# Substitutions in an antibody against a Terasakiella HPt domain

An aspartate sits in a loop of the target, with polar side chains from the antibody's heavy chain gathered around it. The target is an HPt domain-containing protein from Terasakiella, possibly just one domain of it, and the binder is an antibody Fv.

Target sequence: MTDQSEMLEKLKLLRERFTQRLKDTHTEISTWSGNSHITALIEICHKLAGTAGTYGYGELSVEMKTLELQLIDIKDQDLTDEQALTLYKKAEETIKNALK

Starting antibody: VH: QVQLVQSGAEVKKPGASVKVSCKGSGYNFTSHKIHWVRQAPGQRLEWIGEINPKSGKPRYNQKFKGRVTLTVDISASTAYMELSSLRSEDTAVYYCARLSGFVPDDDIWGQGTLVTVSS VL: DVVMTQSPLSLPVTPGEPASISCRSSQSLSSRQLLSTLNWYLQKPGQSPQLLIYGVSDRFSGVPDRFSGSGSGTDFTLKISRVEAEDVGVYYCMQSNLRGVTFGQGTKVEIK

Here is the predicted structure of the unmutated complex.
Amino acid sequence: MTDQSEMLEKLKLLRERFTQRLKDTHTEISTWSGNSHITALIEICHKLAGTAGTYGYGELSVEMKTLELQLIDIKDQDLTDEQALTLYKKAEETIKNALK
Amino acid sequence: QVQLVQSGAEVKKPGASVKVSCKGSGYNFTSHKIHWVRQAPGQRLEWIGEINPKSGKPRYNQKFKGRVTLTVDISASTAYMELSSLRSEDTAVYYCARLSGFVPDDDIWGQGTLVTVSS
Amino acid sequence: DVVMTQSPLSLPVTPGEPASISCRSSQSLSSRQLLSTLNWYLQKPGQSPQLLIYGVSDRFSGVPDRFSGSGSGTDFTLKISRVEAEDVGVYYCMQSNLRGVTFGQGTKVEIK
């Protein structure tokens, strides 16, 4: 058994843990209401954009970077609660689609 | 049923002011911005501005800044547009609306209020 | 300011035939500094405008599937696959961004 074989098994385990983190993140966002979670959502998108590709979620990484940049552009706008909820749901759907 | 119901038609002389009301029903009034749009006879739709009912903060088309004031009365679920120093070219149908913008929203328009400015 | 330019401004149609309306923006609507989207409205005679398409290509609730939107950047198109008599009226494109909302000139669709 080669060192490369052992590394691939370790990466598989790390990917499974990352997949569980995605599920937990989806659940967290699904509880959000009001307009106070935009900064937290930016941080989530930033972290996923930087890490998801490492674990085989390359499309999610690109989508999260796009959403991060859009959220940064609007974080100082006078958002209604419904506008914020729409943005939370966009992030939820993006994560859900990656888990399929 | 979600509705926006506007006040009735107005006839004004040049130099006067007009205040149009827009009453929202069937939804949480503070959850959605109210936009104001006008249409002069034979002309395109023209955005006047918007107001966030929760904060009371308006945003205006620069063309109208200085003559238009957008306000809300949350307790009455009603938005107001006041246009001052009226001129004949202000003759138009004035709409209030919830618009689907860069952030998606329901699209709901009031029935329109004709404002006629004539000497 | 973003300027929206429609063509044609007048579109006589025969029922059952396709129709196509173009809308061009003076600035790209995909700029991240000016988050922008594009909508299409129909204003039937004597009525308030009604939303047909939002977000370039998404049909609003209750809008028949003969209406479709497409485009990106500065060039956008509304298509009606088979025009019906009830489709007459003035069609407007609209953009929304962080600075405000602007409409095109309108395209009058009428039965010839």
């Amino acid at each position: 058994m080669t060192d490369q074989s052992e590394m691939l098994e370790k990466l598989k385990l790390l990917r499974e843990r990352f997949t569980q983190r995605l599920k937990d993140t989806h659940t967290e966002i699904s509880t959000w209401s009001g307009n106070s979670h935009i900064t937290a959502l930016i941080e989530i998108c930033h972290k996923l954009a930087g890490t998801a590709g490492t674990y085989g979620y390359g499309e999610l990484s690109v989508e999260m970077k796009t959403l991060e940049l859009q959220l940064i552009d609007i974080k100082d706008q006078d958002l209604t609660d419904e506008q914020a909820l729409t943005l939370y749901k966009k992030a939820e759907e993006t994560i859900k689609n990656a888990l399929k | 049923q979600v509705q926006l119901v506007q006040s009735g038609a107005e006839v004004k002389k040049p130099g006067a002011s007009v205040k149009v009301s827009c009453k929202g029903s069937g939804y949480n009034f503070t959850s959605h911005k109210i936009h104001w749009v006008r249409q002069a006879p034979g002309q395109r739709l023209e955005w006047i501005g918007e107001i966030n009912p929760k904060s009371g903060k308006p945003r205006y088309n620069q063309k109208f800044k200085g003559r238009v004031t957008l306000t809300v009365d949350i307790s009455a679920s009603t938005a107001y547009m006041e246009l001052s120093s009226l001129r004949s070219e202000d003759t138009a149908v004035y709409y209030c609306a919830r618009l689907s913008g860069f952030v998606p929203d329901d699209d709901i328009w009031g029935q329109g209020t004709l404002v006629t400015v004539s000497s | 300011d973003v300027v929206m330019t429609q063509s044609p401004l007048s579109l006589p149609v025969t029922p059952g035939e396709p129709a196509s309306i173009s809308c061009r923006s003076s600035q790209s609507l995909s700029s991240r500094q000016l988050l922008s989207t594009l909508n299409w409205y129909l204003q039937k005679p004597g009525q308030s405008p009604q939303l047909l398409i939002y977000g370039v290509s998404d049909r609003f609730s209750g809008v028949p599937d003969r209406f479709s939107g497409s485009g990106s950047g500065t060039d956008f198109t509304l298509k009606i696959s088979r025009v019906e008599a009830e489709d007459v009226g003035v069609y407007y494109c609209m953009q929304s961004n962080l600075r405000g909302v602007t409409f095109g000139q309108g395209t009058k669709v009428e039965i010839k």

The aspartate is target D78, which initially contacts heavy K33, N52, S55 and K57. Antibody residues are labelled heavy or light and numbered sequentially along each chain. Structures and binding changes alike come from a model's prediction and assessment of each interface, not from measurement. Each mutant is made from the best design so far, the incumbent, and compared with it.

## Light R32N and light Q33Y

Neither original residue, both in CDR-L1, has a consistent target contact. The substitutions are predicted to leave binding about the same, so the starting design remains the incumbent. Light N32 forms a backbone hydrogen bond to target Q70, light Y33 finds no stable partner, and light L34 gains contact with target L87. Extra contacts need not mean a better design.

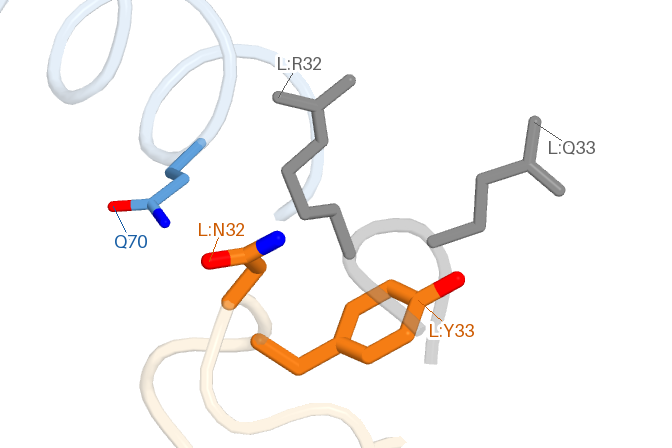
Light R32N and Q33Y near target Q70, with the old binder overlaid on the new pose, old side chains gray, new ones orange and target residues blue. These views use one predicted model apiece and draw its polar contacts as dashes; a bond that most other predictions lack is treated as absent in the text.

## Heavy S55Y

Heavy S55, in CDR-H2, hydrogen-bonds to target D78. Tyrosine is predicted to weaken binding and is dropped. The mutant cannot be placed reliably on the target, so its contacts are unknown. Both side chains carry a hydroxyl, but the bulky ring probably cannot put it where serine does.

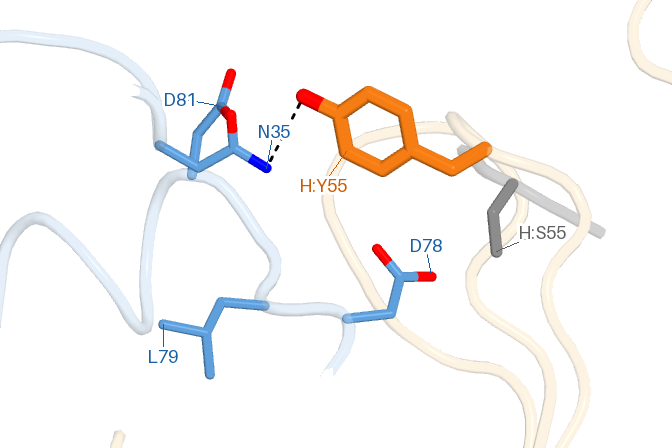
Heavy S55Y with target N35, D78, L79 and D81.

## Heavy K54H and light L35N

Heavy K54, in CDR-H2, forms a salt bridge with target D81, while light L35, in CDR-L1, grazes target Q70 and I74. Predicted binding weakens, and the incumbent stays. The pose is uncertain, but histidine, shorter than lysine and mostly uncharged, would plausibly lose the salt bridge. The light substitution may also contribute.

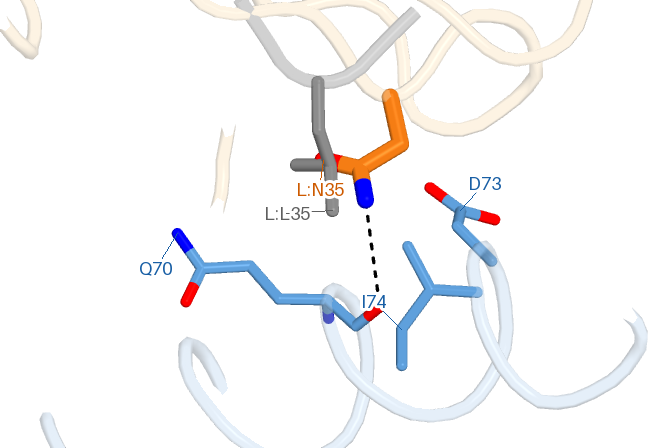
Light L35N with target Q70, D73 and I74.

## Heavy K33R and light L35G

Heavy K33, in CDR-H1, hydrogen-bonds to the backbone of target D78 and rests against T80. Light L35 brushes target Q70 and I74. Computed binding hardly changes, and neither substitution is kept. Heavy R33 preserves the backbone bond and adds a hydrogen bond to target Q83, while light G35 just reaches target I74. Heavy F102 now meets target Q77, and light L34 meets target L87. Gains and losses may cancel.

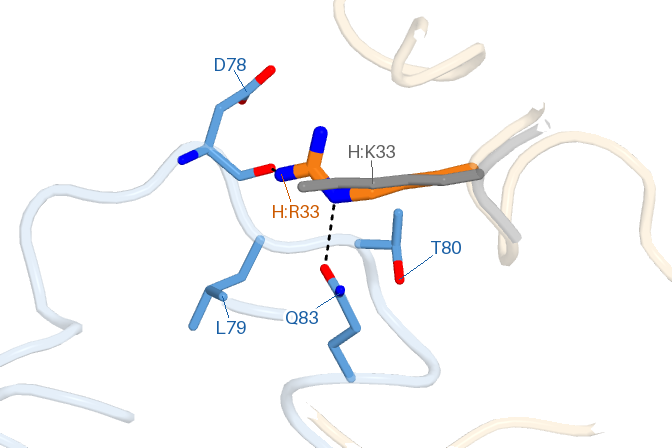
Heavy K33R with target D78, L79, T80 and Q83.

## Heavy F102L and light L98F

Heavy F102, in CDR-H3, has no regular partner, and light L98, in CDR-L3, lies against target I74 and Q77. This mutant is predicted to bind much like the incumbent, which stands. Light F98 extends its contacts to target L79, and heavy L102 skims target T86. Heavy S31 gains a backbone hydrogen bond with target E82, and light L34 reaches target L71 and L87. Perhaps offsetting this, heavy K33 loses its bond to target D78, and heavy V103 leaves target Q83.

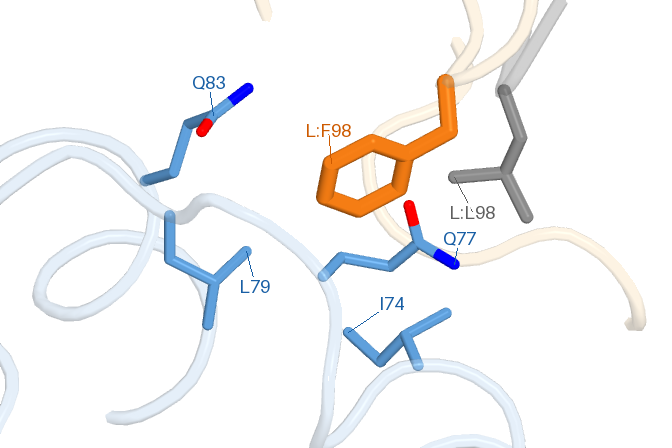
Light L98F with target I74, Q77, L79 and Q83, the old binder overlaid on the new pose.

## Heavy K54H and light Q33R

Heavy K54 pairs with target D81, whereas light Q33 makes no lasting contact. Together the substitutions are predicted to weaken binding, and both are discarded. No dependable pose emerges. Heavy K54H has now fared poorly with different partners, which points toward the salt bridge without isolating it.

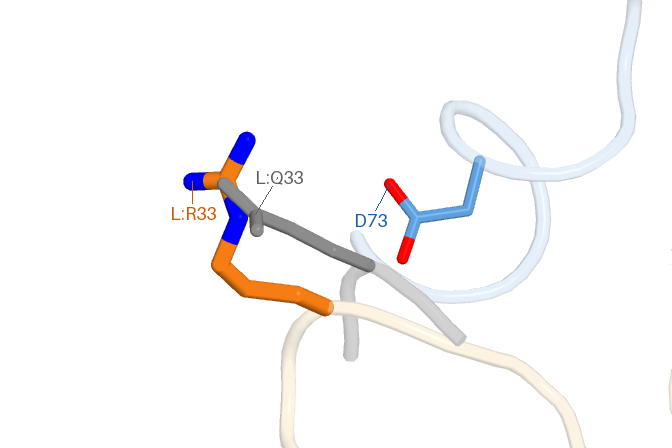
Light Q33R near target D73, the mutant overlaid on the incumbent's pose.

## Heavy K54R and heavy F102I

These replace the lysine that bridges to target D81 and a phenylalanine without a settled contact. Modelled binding is weaker, so the incumbent holds. The mutant's placement is unclear. Arginine keeps the positive charge, so its larger, flatter tip may fit poorly, although the branched isoleucine could instead disturb CDR-H3.

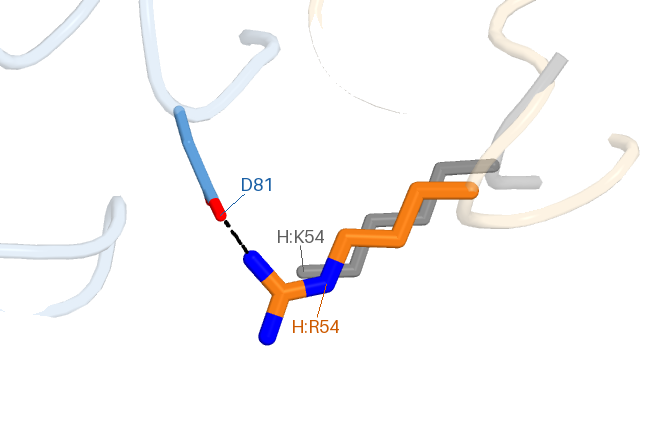
Heavy K54R with target D81.

## Heavy D106N

Heavy D106, in CDR-H3, has no consistent contact with the target. Asparagine is predicted to strengthen binding, and this mutant becomes the incumbent.

Heavy N106 also lacks a stable partner at this stage. Elsewhere, heavy N52 gains contact with target T80, and light L34 with target L67 and L71, while heavy K33 loses its bond to target D78 and heavy V103 leaves target Q83. Similar shifts brought no benefit earlier, so contacts alone do not explain the result. Removing a negative charge may ease repulsion from the target's acidic D78, D81 and E82.

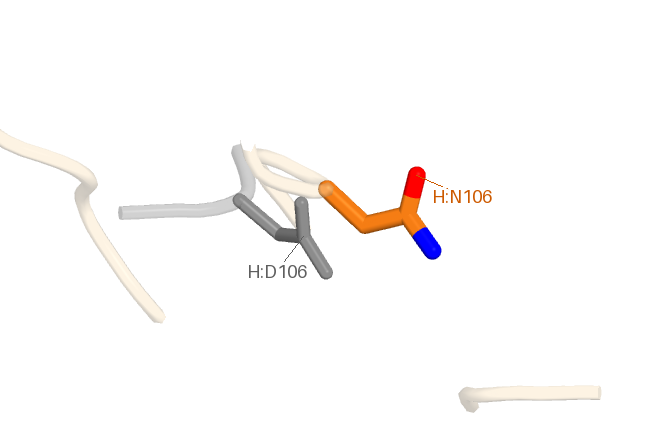
Heavy D106N, the old binder overlaid on the new pose, with no target residue near enough to draw.

## Heavy S31K and heavy K33R

In the new incumbent, heavy S31 of CDR-H1 makes backbone hydrogen bonds with target T80 and E82, and heavy K33 leans on target T80. The pair is predicted to weaken binding sharply and is set aside. There is no trustworthy pose to inspect. Heavy K33R was tolerated in another background, so suspicion falls on heavy S31K, whose long side chain might obstruct the close approach of the backbones.

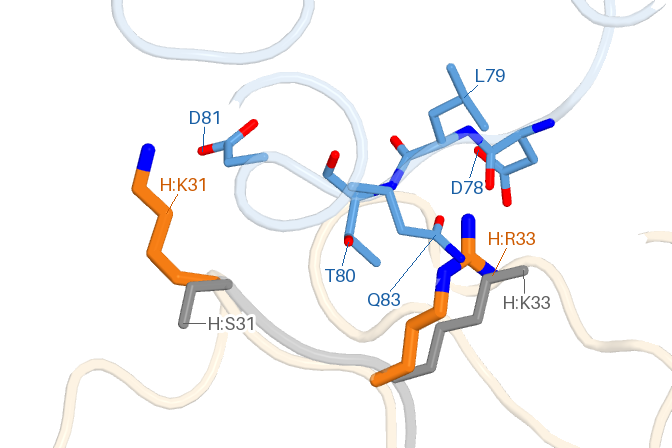
Heavy S31K and K33R with target D78, T80, D81 and Q83, the mutant overlaid on the incumbent's pose.

## Heavy H32F

Heavy H32, in CDR-H1, sits against target E82. Predicted binding is essentially unchanged, and histidine is retained. Phenylalanine makes the same contact, suggesting that it does not depend on histidine's ring nitrogens.

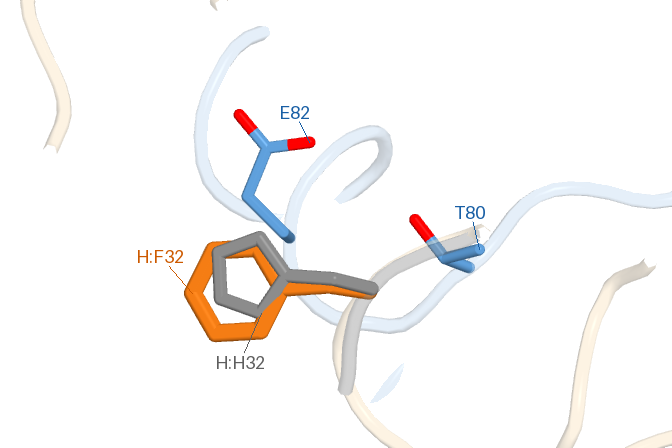
Heavy H32F with target T80 and E82.

## Heavy N52I and heavy K54N

Heavy N52, in CDR-H2, hydrogen-bonds to the side chain and backbone of target D78 and nestles against D78 and T80. Heavy K54 bridges to target D81. The prediction is for much weaker binding, and neither substitution survives. The pose is unresolved, but isoleucine's side chain cannot hydrogen-bond and asparagine has no charge, so both probably loosen the hold on the acidic loop.

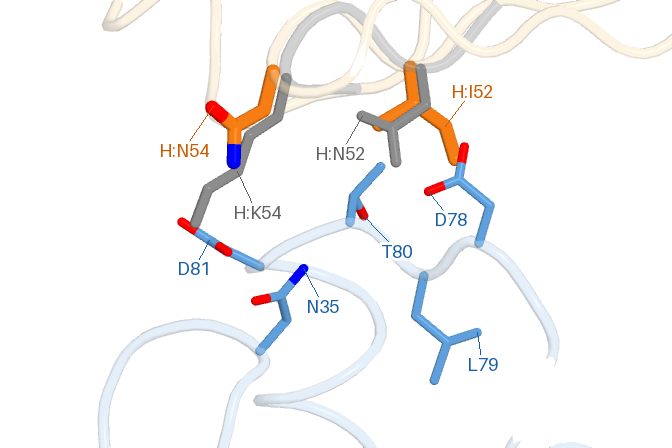
Heavy N52I and K54N with target N35, D78, T80 and D81, the mutant overlaid on the incumbent's pose.

## Heavy F102E and heavy V103L

In CDR-H3, heavy F102 still has no regular partner, and heavy V103 only brushes target E82 and T86. These substitutions are predicted to strengthen binding, and they join heavy D106N in the incumbent.

Heavy E102 lies against target T86 and forms a salt bridge with K90, while heavy L103 contacts target T86 and K89. Heavy K54 gains a hydrogen bond to target N35, and heavy N52 loses its bond to the backbone of target D78. Complementary charge and leucine's longer reach both plausibly suit this lysine-bearing helix, but their contributions cannot be separated.

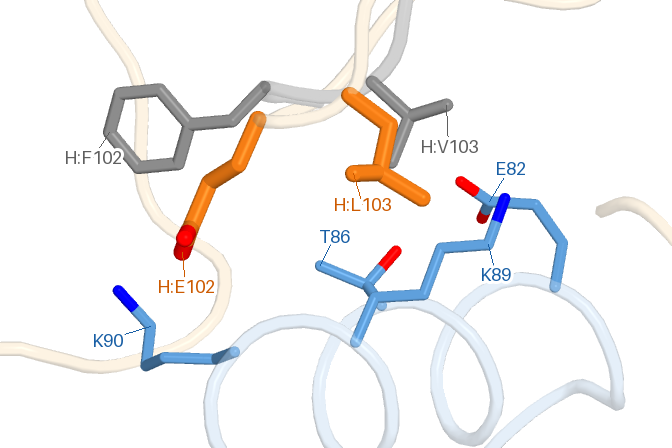
Heavy F102E and V103L with target E82, T86, K89 and K90.

## Heavy D105G and light L35D

Heavy D105, in CDR-H3, makes no persistent contact, but light L35 now rests on target Q83, T86 and L87. Computed binding weakens greatly, leaving the incumbent in place. The model cannot settle on a pose. Burying a carboxylate beside target L87 would probably be costly, and glycine may also make CDR-H3 too flexible.

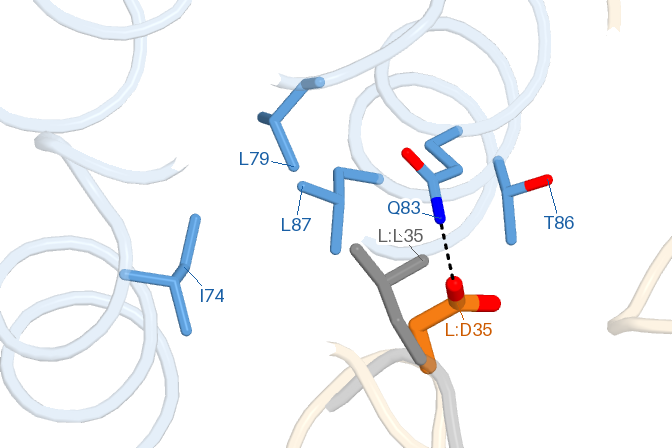
Light L35D with target I74, L79, Q83, T86 and L87.

## Heavy H32K and heavy N52D

Heavy H32 touches target E82, while heavy N52 hydrogen-bonds to target D78 and fits against D78 and T80. This pair is predicted to weaken binding severely and is not carried forward. With the geometry uncertain, a reasonable inference is that heavy D52 repels target D78, though the lysine may share the blame.

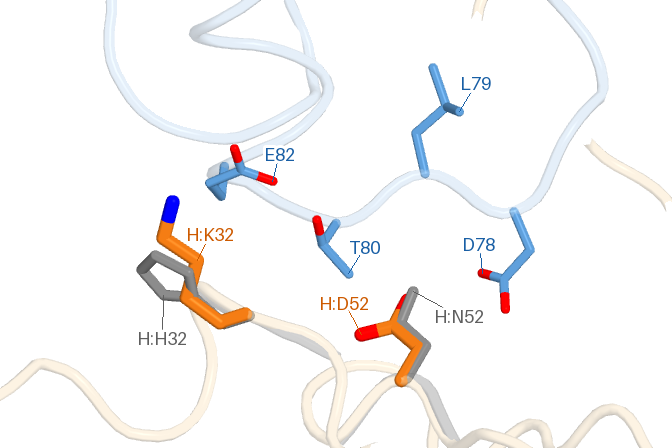
Heavy H32K and N52D with target D78, L79, T80 and E82, the mutant overlaid on the incumbent's pose.

## Heavy S55R and light L34R

Heavy S55 hydrogen-bonds to target D78. Light L34, in CDR-L1, lies among target L67, Q70, L71, I74, L87 and K90. A large weakening of binding is predicted, and the incumbent is unchanged. No reliable structure results, and either arginine could be responsible: one crowds a serine's place, and the other brings charge into a largely hydrophobic patch.

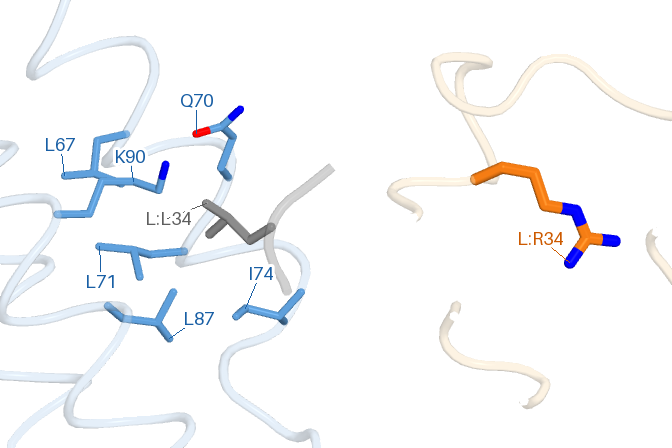
Light L34R with target L67, Q70, L71, I74, L87 and K90, the mutant overlaid on the incumbent's pose.

## Heavy H32N and heavy K33A

Heavy H32 contacts target E82, and heavy K33 contacts target T80. Predicted binding strengthens, making this mutant the incumbent. Heavy N32 stays against target E82, while heavy A33 only grazes target T80. These contacts do not explain the gain. Smaller side chains may let neighbouring loops settle, but neither substitution is tested alone.

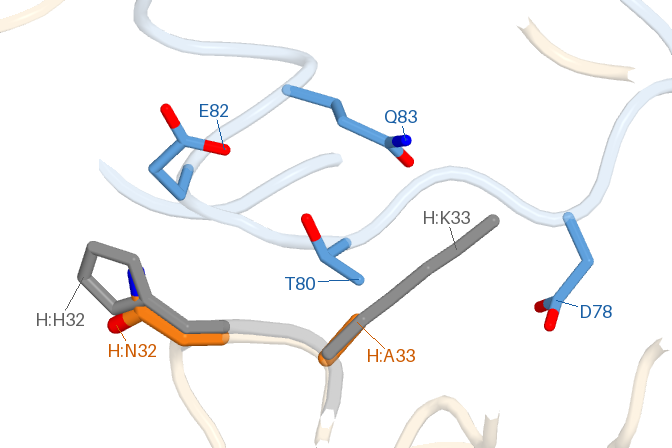
Heavy H32N and K33A with target D78, T80, E82 and Q83.

## Heavy H32N, K33A, F102E, V103L and D106N together

The best design overall carries these heavy substitutions with the original light chain. It is predicted to bind far more strongly than the start, and its interface is modelled with confidence. Heavy N106 now hydrogen-bonds to target E82, heavy L103 lies against target L85 and T86, and heavy N52 bonds to the backbone of target L79 as well as to D78.

Final antibody: VH: QVQLVQSGAEVKKPGASVKVSCKGSGYNFTSNAIHWVRQAPGQRLEWIGEINPKSGKPRYNQKFKGRVTLTVDISASTAYMELSSLRSEDTAVYYCARLSGELPDNDIWGQGTLVTVSS VL: DVVMTQSPLSLPVTPGEPASISCRSSQSLSSRQLLSTLNWYLQKPGQSPQLLIYGVSDRFSGVPDRFSGSGSGTDFTLKISRVEAEDVGVYYCMQSNLRGVTFGQGTKVEIK

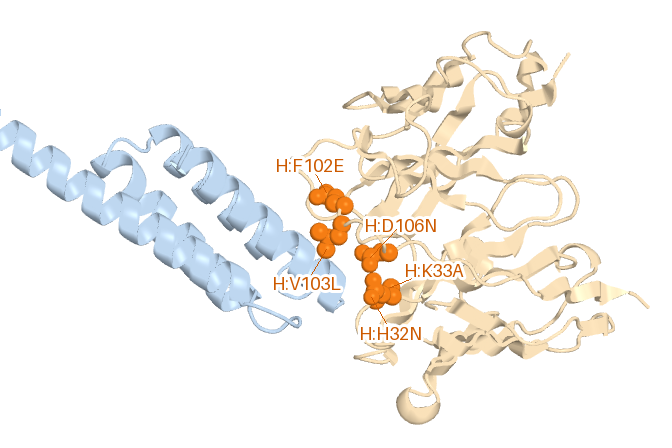
The whole final complex, with the target pale blue, the binder pale orange and side chains that differ from the start as orange spheres.

## What this target wants from a binder

At the target's acidic loop, the predictions favor compact hydrogen-bond donors, heavy N52 and S55, facing target D78, and a lysine at heavy 54 facing target D81. They also favor modest side chains in CDR-H1, where heavy S31 meets the backbone of target E82.

Along the target's helices, they favor hydrophobic residues: light L34 among target L67, L71, I74 and L87, light L35 beside target T86 and L87, and heavy L103 against target L85 and T86. Charge preferences appear local, with glutamate at heavy 102 facing target K90 but neutral asparagine at heavy 106 near target E82.

The predictions argue against bulk at heavy 55, acidic or nonpolar residues at heavy 52, replacing heavy K54, a long basic residue at heavy 31, and charge at light 34 or 35. Only the first warning rests on an isolated substitution, and the others are inferred from pairs.